# Designing a minibinder against a Halobacteriales transcriptional regulator

A tyrosine stands at one end of a leucine-rich helix in our target, a transcriptional regulator from Halobacteriales. It offers a binder both an aromatic ring to lean on and a hydroxyl for hydrogen bonding.

Target sequence: MVDNEPGLEAWKEHTSAFDRVRSVAEAVAQPRSASDIADETLVAENTARSHLKRLVEMSVLLKTDRGGTTLYTPDPLYVRLRTLRELLEEYGHDGLIGL

Starting minibinder, 92 residues: SKEEKKKEIKEVMLDLVDLLIERRKNAKSPAEKEALKEIAEELGMLMYEFMSENENSEDAEKIMEALEKFQGDDEDFEELLEEFKKILKEEN

The predicted pose of the binder on its target:
């Protein structure tokens, strides 16, 4: 693959809009607006808002208001629980040997 | 190493326990409290499985007993999580 132009465009082709929004939003280090997330994921802003609203309902994200702007950040409980599941999966592979 | 992995897992479990305790103190709605209960229950089941896989059946049994009591009494939330913390910090 000679064309280096976009990991982003290939990602868009192989990953649904919901999954793209989730992946970016759950990994942000600082709260981000729907507009920022939409730009980063190549998703229309109104579509990103809909997905972000759903992710808040699923307890993946937290919503905050700062200066009248709605911002989104990963829910720390979701992030840590995901990390724990990943560690336990890795441990289970290693643990089959060590138990 | 396997020992380092075990330590890392326990550290994440302790972080979750501490965060759940703090979030419960600040919870204002029944929906928020129910969500925290569900997360605490999942954490307990993951701890149970982890302890069982490490041949620590005494701690696994303590976890299951705490979970069974918790399912019947929502006001025992902090008591459940303090028991989890105690189990995770034990040096046997």
């Amino acid at each position: 693959m000679v064309d280096n132009e976009p990991g982003l465009e290939a990602w868009k082709e192989h990953t649904s809009a919901f999954d793209r929004v989730r992946s970016v939003a759950e990994a942000v280090a600082q709260p981000r607006s729907a507009s920022d997330i939409a730009d980063e994921t190549l998703v229309a802003e109104n579509t990103a808002r809909s997905h972000l609203k759903r992710l808040v309902e699923m307890s993946v994200l937290l919503k905050t208001d700062r200066g009248g702007t709605t911002l989104y950040t990963p829910d720390p409980l979701y992030v840590r629980l995901r990390t724990l599941r990943e560690l336990l999966e890795e441990y289970g592979h290693d643990g089959l040997i060590g138990l | 190493s396997k020992e380092e992995k075990k330590k890392e897992i326990k550290e994440v479990m302790l972080d979750l326990v501490d965060l759940l305790i703090e979030r419960r103190k600040n919870a204002k709605s029944p929906a928020e409290k129910e969500a925290l209960k569900e997360i605490a229950e999942e954490l307990g089941m993951l701890m149970y499985e982890f302890m069982s896989e490490n041949e620590n059946s005494e701690d696994a049994e303590k976890i299951m007993e705490a979970l069974e009591k918790f399912q019947g009494d929502d006001e025992d939330f902090e008591e459940l999580l303090e028991e989890f913390k105690k189990i995770l910090k034990e040096e046997n």

Every structure and binding outcome here comes from computation, and none from measurement.

The binder starts with two helices against the target. Its first helix sets Ile9, Val12, Met13, Leu16, Leu19 and Leu20 along the target's hydrophobic stripe, from Tyr91 back to Leu77, and its second adds Ile39, Leu46 and Phe50. Binder Lys5, Arg23 and Glu42 form salt bridges with target Glu90, Asp75 and Arg85, respectively. Each round makes substitutions in the incumbent, the best binder so far, and they carry forward only if the prediction improves.

Round 1. What does L16E/L20F/N54Y do? Prediction: the modelled interaction gets weaker. Binder Leu16 nestles among target Arg80, Leu81 and Leu84, but glutamate leaves them for Leu77. Binder Phe20 stays on target Leu77, while Tyr54 touches target Tyr91 without asparagine's hydrogen bond. Placing a charge among leucines is one plausible cost.

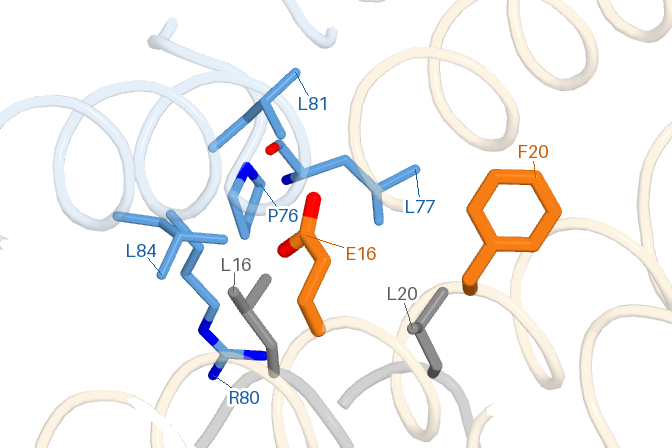
L16E and L20F beside target Leu77, Arg80, Leu81 and Leu84, with old side chains gray, new ones orange and target residues blue. Throughout, dashed lines are the polar contacts of just the one model drawn; some don't hold up in repeat predictions, and the text doesn't count them.

Round 2. How does L16R/L36M/N54F fare? Prediction: a weaker modelled interaction. Binder Arg16 hydrogen-bonds to the backbone of target Arg80, but brings like charges together and abandons Leu81 and Leu84. Met36 settles against target Leu77, while the binder loses its hydrogen bond to Tyr91 and its salt bridge to Glu90. Position 16 may dislike either charge, though position 54 also changes both times.

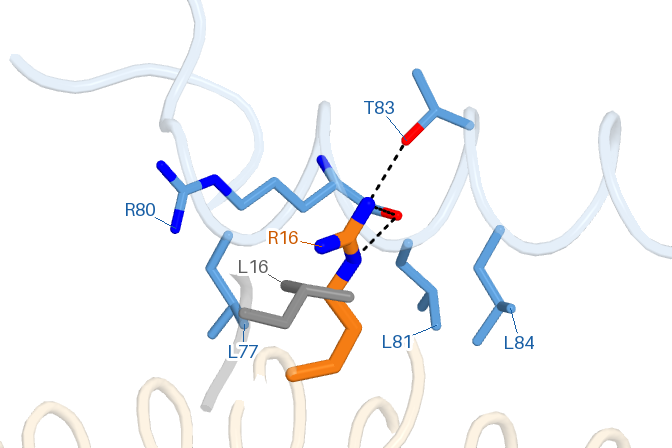
L16R among target Arg80, Leu81 and Leu84.

Round 3. What comes of E42D/F50S/E53V? Prediction: the modelled interaction is about the same, so the incumbent stays. Binder Asp42 preserves the salt bridge to target Arg85. The small Ser50 gives up target Leu88 and Tyr91 for Leu96, and binder Met13 and Met51 pick up target Leu99. These new contacts may offset the missing ring.

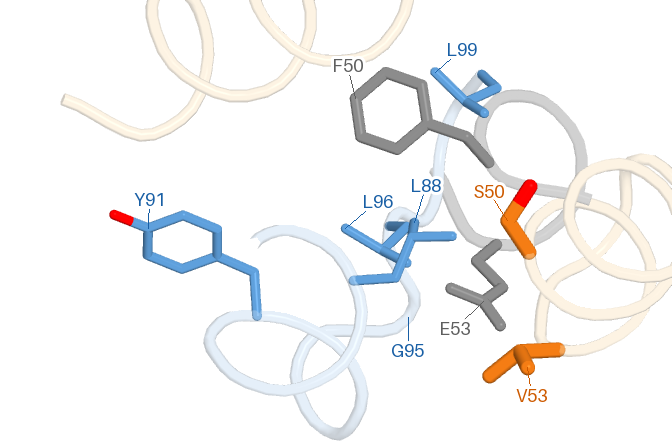
F50S and E53V near target Leu88, Tyr91, Leu96 and Leu99.

Round 4. What about L19A/L36Y/E42V? Prediction: little changes in the modelled interaction. Binder Ala19 only grazes target Leu77, which Tyr36 now rests against. Binder Val42 keeps its contact with target Leu81 but cannot pair with Arg85, suggesting that this salt bridge is dispensable.

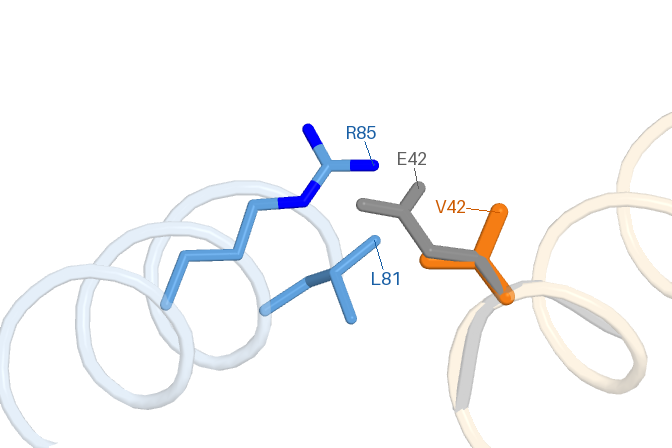
E42V beside target Leu81 and Arg85, with the old binder overlaid on the new pose.

Round 5. Where does L16V/L46Y/N54V lead? Prediction: the modelled interaction holds roughly level. Binder Val16 retains target Arg80 and Leu81 but loses Leu84. Tyr46 spreads over more of the target than leucine does and hydrogen-bonds to its Arg85, while the binder's Val54 forfeits the hydrogen bond to target Tyr91. Gains and losses may cancel.

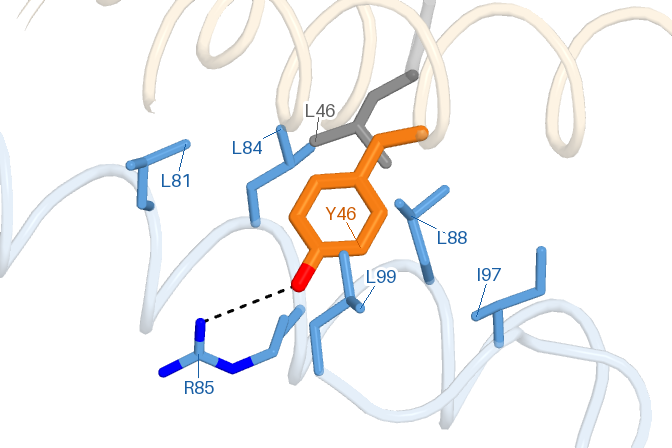
L46Y with target Leu81, Leu84, Arg85, Leu88 and Leu99.

Round 6. What follows from K6R/R23M/E42Q? Prediction: the modelled interaction weakens. Binder Arg6 gains a hydrogen bond to target Tyr91, but the neutral Met23 and Gln42 lose the salt bridges to target Asp75 and Arg85. Since round 4 tolerates losing the Arg85 bridge, the one to Asp75 seems the likelier to matter.

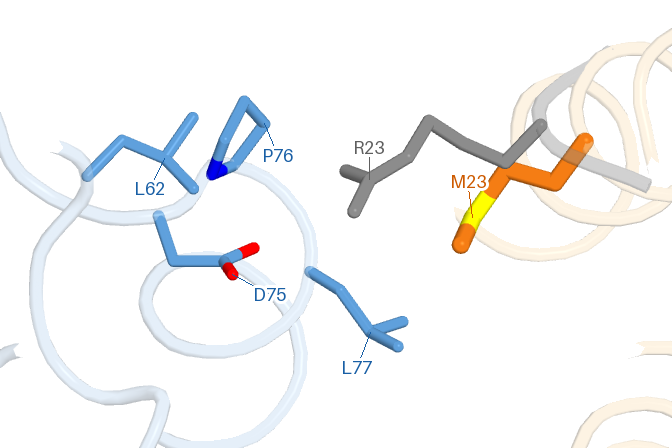
R23M near target Asp75, Pro76 and Leu77.

Round 7. How does E42D/L46I/E53M compare? Prediction: no real shift in the modelled interaction. Binder Asp42 still pairs with target Arg85, and Ile46 keeps target Leu84 while releasing Leu88. The binder's flexible Met53 reaches that same leucine, along with target Tyr91 and Gly92, perhaps making up the difference.

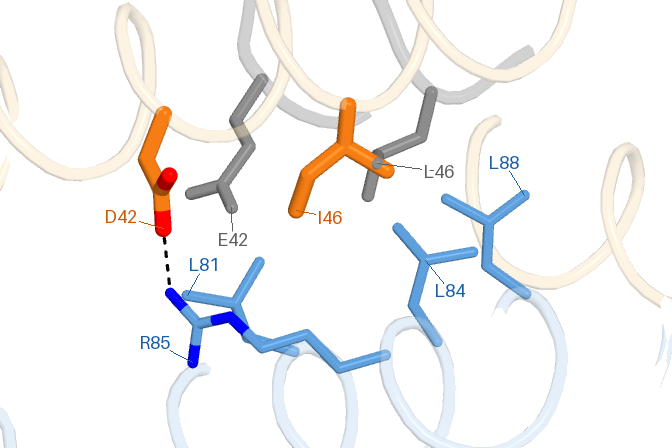
L46I and E42D facing target Leu81, Leu84, Arg85 and Leu88.

Round 8. What happens with K5R/M13Y/L46N? Prediction: the modelled interaction stays much as it is. Binder Arg5 maintains the salt bridge to target Glu90 and also meets Tyr91, while Tyr13 takes methionine's place against target Leu84. The polar Asn46 leaves target Leu84 and Leu88 for Ile97, and the Arg85 bridge disappears, again with no evident net cost.

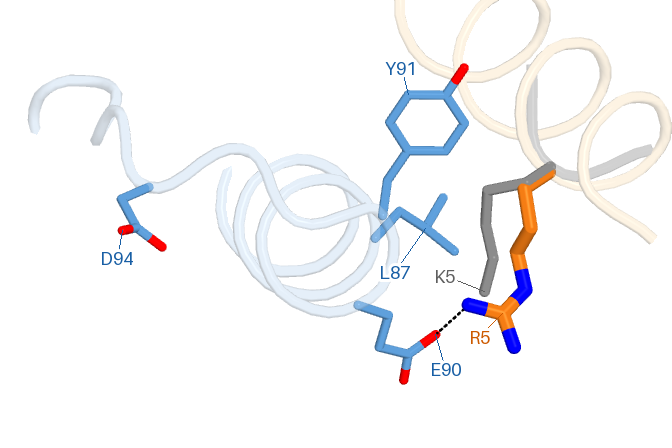
K5R beside target Leu87, Glu90 and Tyr91.

Round 9. What is the effect of V12E/M13Y/F50I? Prediction: the modelled interaction comes out weaker. Binder Glu12 gains a salt bridge to target Arg80 but surrenders valine's contacts with Thr83 and Leu87. Ile50 no longer reaches target Tyr91. Because M13Y and the loss of the ring at position 50 each appear in neutral rounds, suspicion falls on the charge at position 12.

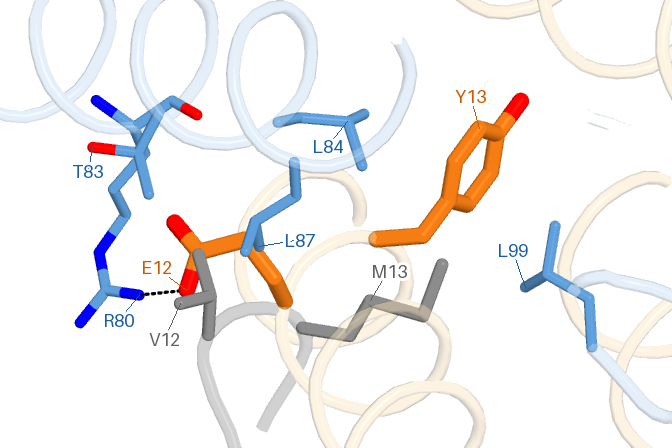
V12E and M13Y with target Arg80, Thr83, Leu84 and Leu87.

Round 10. How does L20F/E42D/F50W turn out? Prediction: these substitutions weaken the modelled interaction. The contacts say little about why: Phe20 still meets target Leu77, Asp42 target Arg85, and Trp50 target Leu88 and Tyr91. Round 1 also contains L20F, so a rigid ring may fit poorly there.

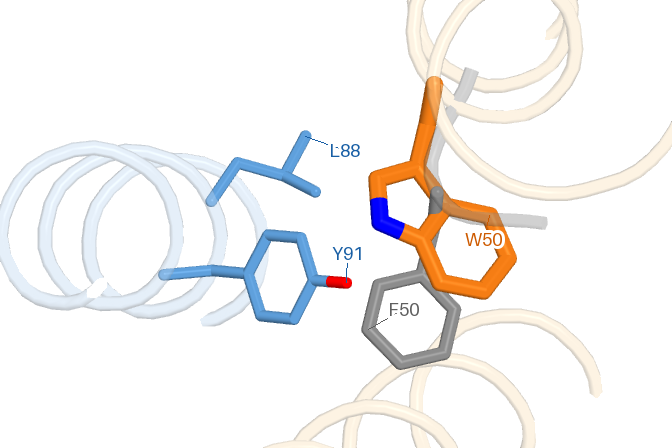
F50W next to target Leu88 and Tyr91.

Round 11. What does K5Y/D15K/F50W bring? Prediction: an essentially unchanged modelled interaction. Binder Tyr5 trades the salt bridge with target Glu90 for a hydrogen bond and lies against Leu87 and Tyr91. Lys15 contacts target Arg80 despite their shared charge. Binder Trp50 keeps phenylalanine's partners and seems tolerated, adding to the suspicion of L20F in round 10.

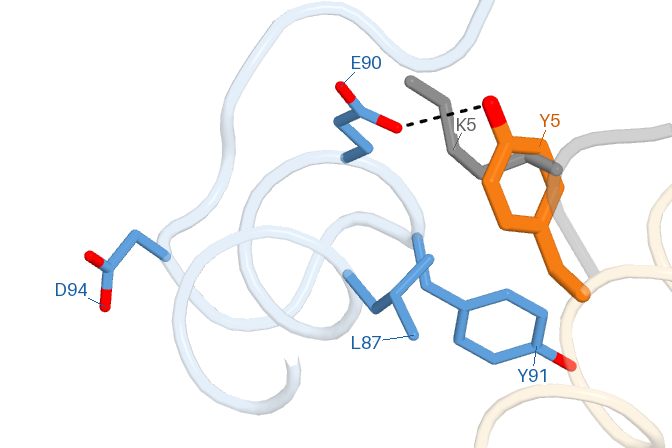
K5Y near target Leu87, Glu90 and Tyr91.

Round 12. And L19F/L20G/L36A? Prediction: the modelled interaction is weaker than the incumbent's. Binder Phe19 keeps target Leu77 and swaps Pro76 for Arg80, while Gly20 and Ala36 make no lasting contact with the target. Glycine removes some of the cover over target Leu77 and tends to destabilize helices, and either could contribute.

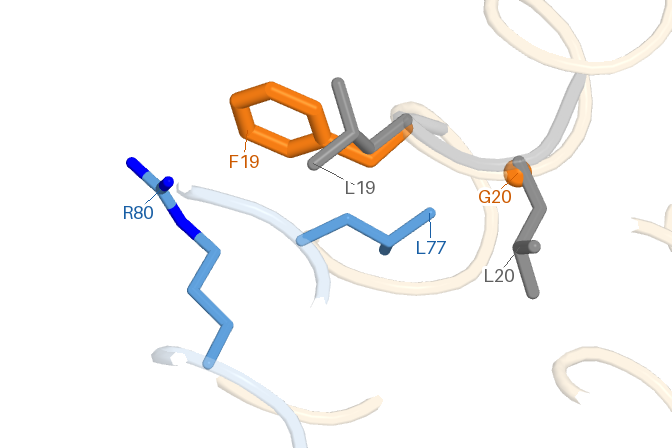
L19F and L20G by target Leu77 and Arg80, with the old binder overlaid on the new pose.

Round 13. What results from K2R/N54V/F70L? Prediction: the modelled interaction hardly moves. Binder Arg2 adds a hydrogen bond to the backbone of target Tyr91, while Val54 drops the one asparagine makes to that residue, possibly an even trade. Binder position 70, in a loop, has no stable target contact before or after.

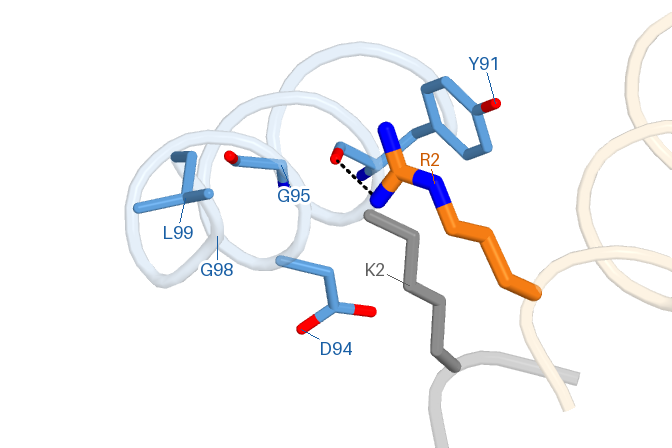
K2R with target Tyr91, Asp94 and Gly95.

Round 14. How does the design respond to K5W/L43D/L46W? Prediction: its modelled interaction gets weaker. Binder Trp5 exchanges the salt bridge to target Glu90 for contacts with Leu88, Tyr91 and the backbone of Leu87, and Trp46 adds target Arg85. Meanwhile binder Lys6 and Ile9 lose target Tyr91. The bulky rings may displace their neighbours, or Asp43, which only skims the target, may unsettle the binder's own fold.

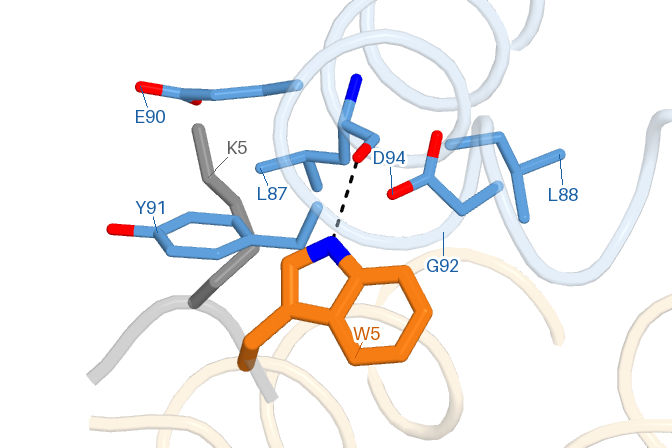
K5W among target Leu87, Leu88, Glu90 and Tyr91.

Round 15. What does E8P/I9R/R23N produce? Prediction: a far weaker modelled interaction. The variant cannot be placed reliably, so its contacts are unknown. In the incumbent, Glu8 touches target Leu87, Ile9 sits among target Leu87, Leu88 and Tyr91, and Arg23 pairs with target Asp75. A proline within a helix, a charge in a hydrophobic seat and a missing salt bridge could each do harm.

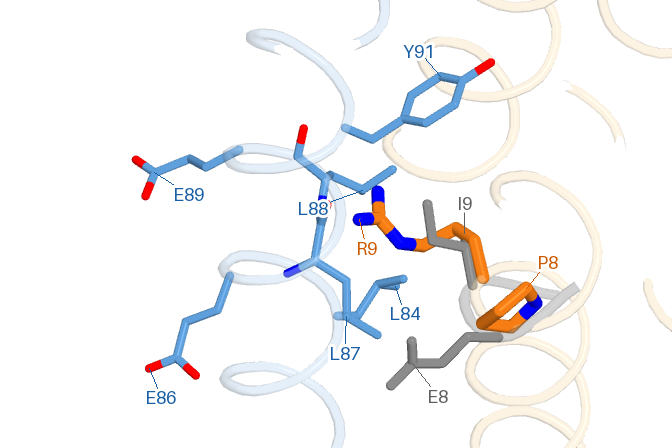
I9R and E8P near target Leu87, Leu88 and Tyr91, with the variant overlaid on the earlier design's pose.

Round 16. Where does V12M/L19W/R23E land? Prediction: on the weaker side for the modelled interaction. Binder Met12 and Trp19 keep their predecessors' partners, and the tryptophan adds target Arg80. Glu23, however, puts an acid where a base had paired with target Asp75. That reversal is a reasonable suspect, although the added bulk may also count.

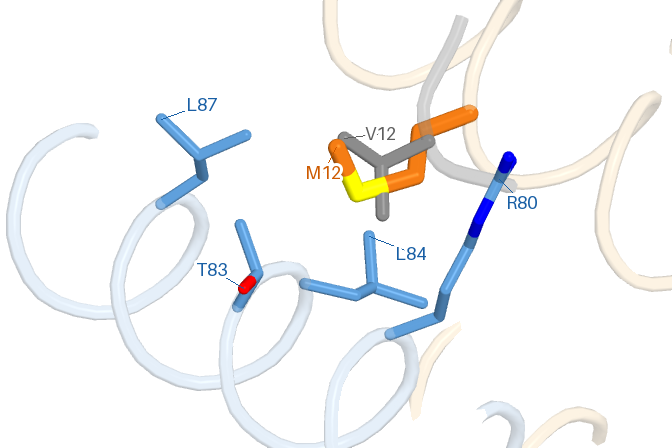
V12M beside target Arg80, Thr83, Leu84 and Leu87.

Round 17. What happens with M13I/L16V/E32T? Prediction: the modelled interaction gets stronger, and this design becomes the incumbent. Binder Thr32, on the second helix, hydrogen-bonds to the backbone of target Glu57, whereas the original glutamate has no regular partner. Ile13 stays on target Leu84, and Val16 retains only target Arg80. The new hydrogen bond may anchor the binder beyond the main target helix, but several other contacts fade and no substitution is tested alone.

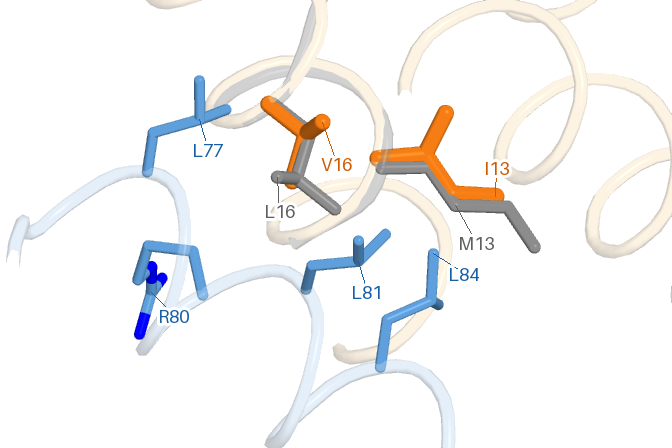
L16V and M13I with target Leu77, Arg80, Leu81 and Leu84, the old binder overlaid on the new pose.

Round 18. What does K2R/R23K/I39F do to this incumbent? Prediction: the modelled interaction grows stronger, and the substitutions are kept. Binder Phe39 holds isoleucine's contacts with target Leu77 and Leu81 and extends to Ser59 and Tyr78. Lys23 preserves the salt bridge to target Asp75 and lies against Leu77, while Arg2 hydrogen-bonds to the backbone of target Tyr91. The ring plausibly fills spare room, though the credit belongs to the set.

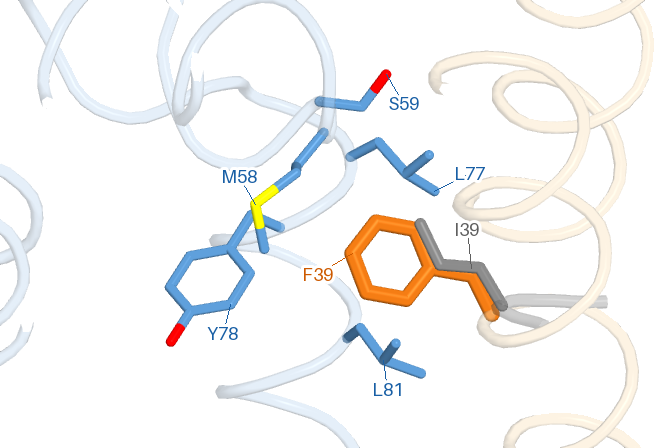
I39F among target Met58, Ser59, Leu77, Tyr78 and Leu81.

The best design overall is that of round 18, carrying K2R/M13I/L16V/R23K/E32T/I39F. Its modelled interaction is far stronger than the starting design's, and its interface is predicted with confidence.

Final sequence: SREEKKKEIKEVILDVVDLLIEKRKNAKSPATKEALKEFAEELGMLMYEFMSENENSEDAEKIMEALEKFQGDDEDFEELLEEFKKILKEEN

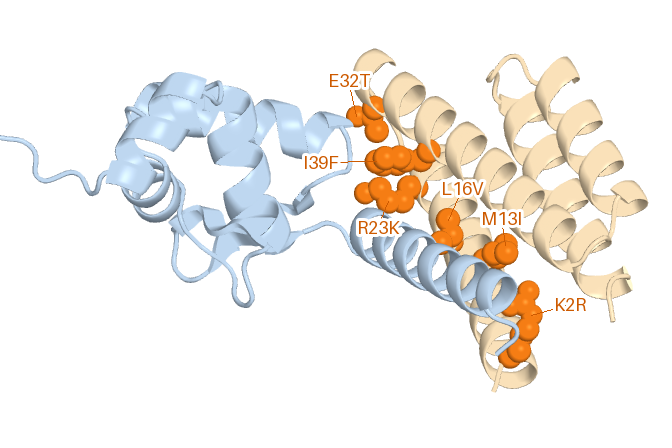
The whole final complex, with the target pale blue, the binder pale orange and side chains that differ from the start as orange spheres.

So what does this target want? Because substitutions always come in groups, preferences at single positions are inferences. The predictions favor moderately sized aliphatic side chains along the target's leucine stripe: binder Ile9, Val12, Ile13, valine or leucine at 16, Leu19 and Leu20. They also favor lysine or arginine at binder position 23, opposite target Asp75. On the binder's second helix, the favored combination includes an aromatic Phe39 near target Tyr78 and a small polar Thr32 at the backbone of target Glu57.

Around target Tyr91 and Arg85, the predictions allow more freedom. Binder positions 2, 5, 42, 46, 50, 53 and 54 all make contact there, yet each changes in at least one neutral round. The designs predicted to bind more weakly point to what to avoid: charges at binder positions 9, 12 or 16, phenylalanine or glycine at 20, large rings at 19 or 54, loss of the positive charge at 23, and proline within the first helix.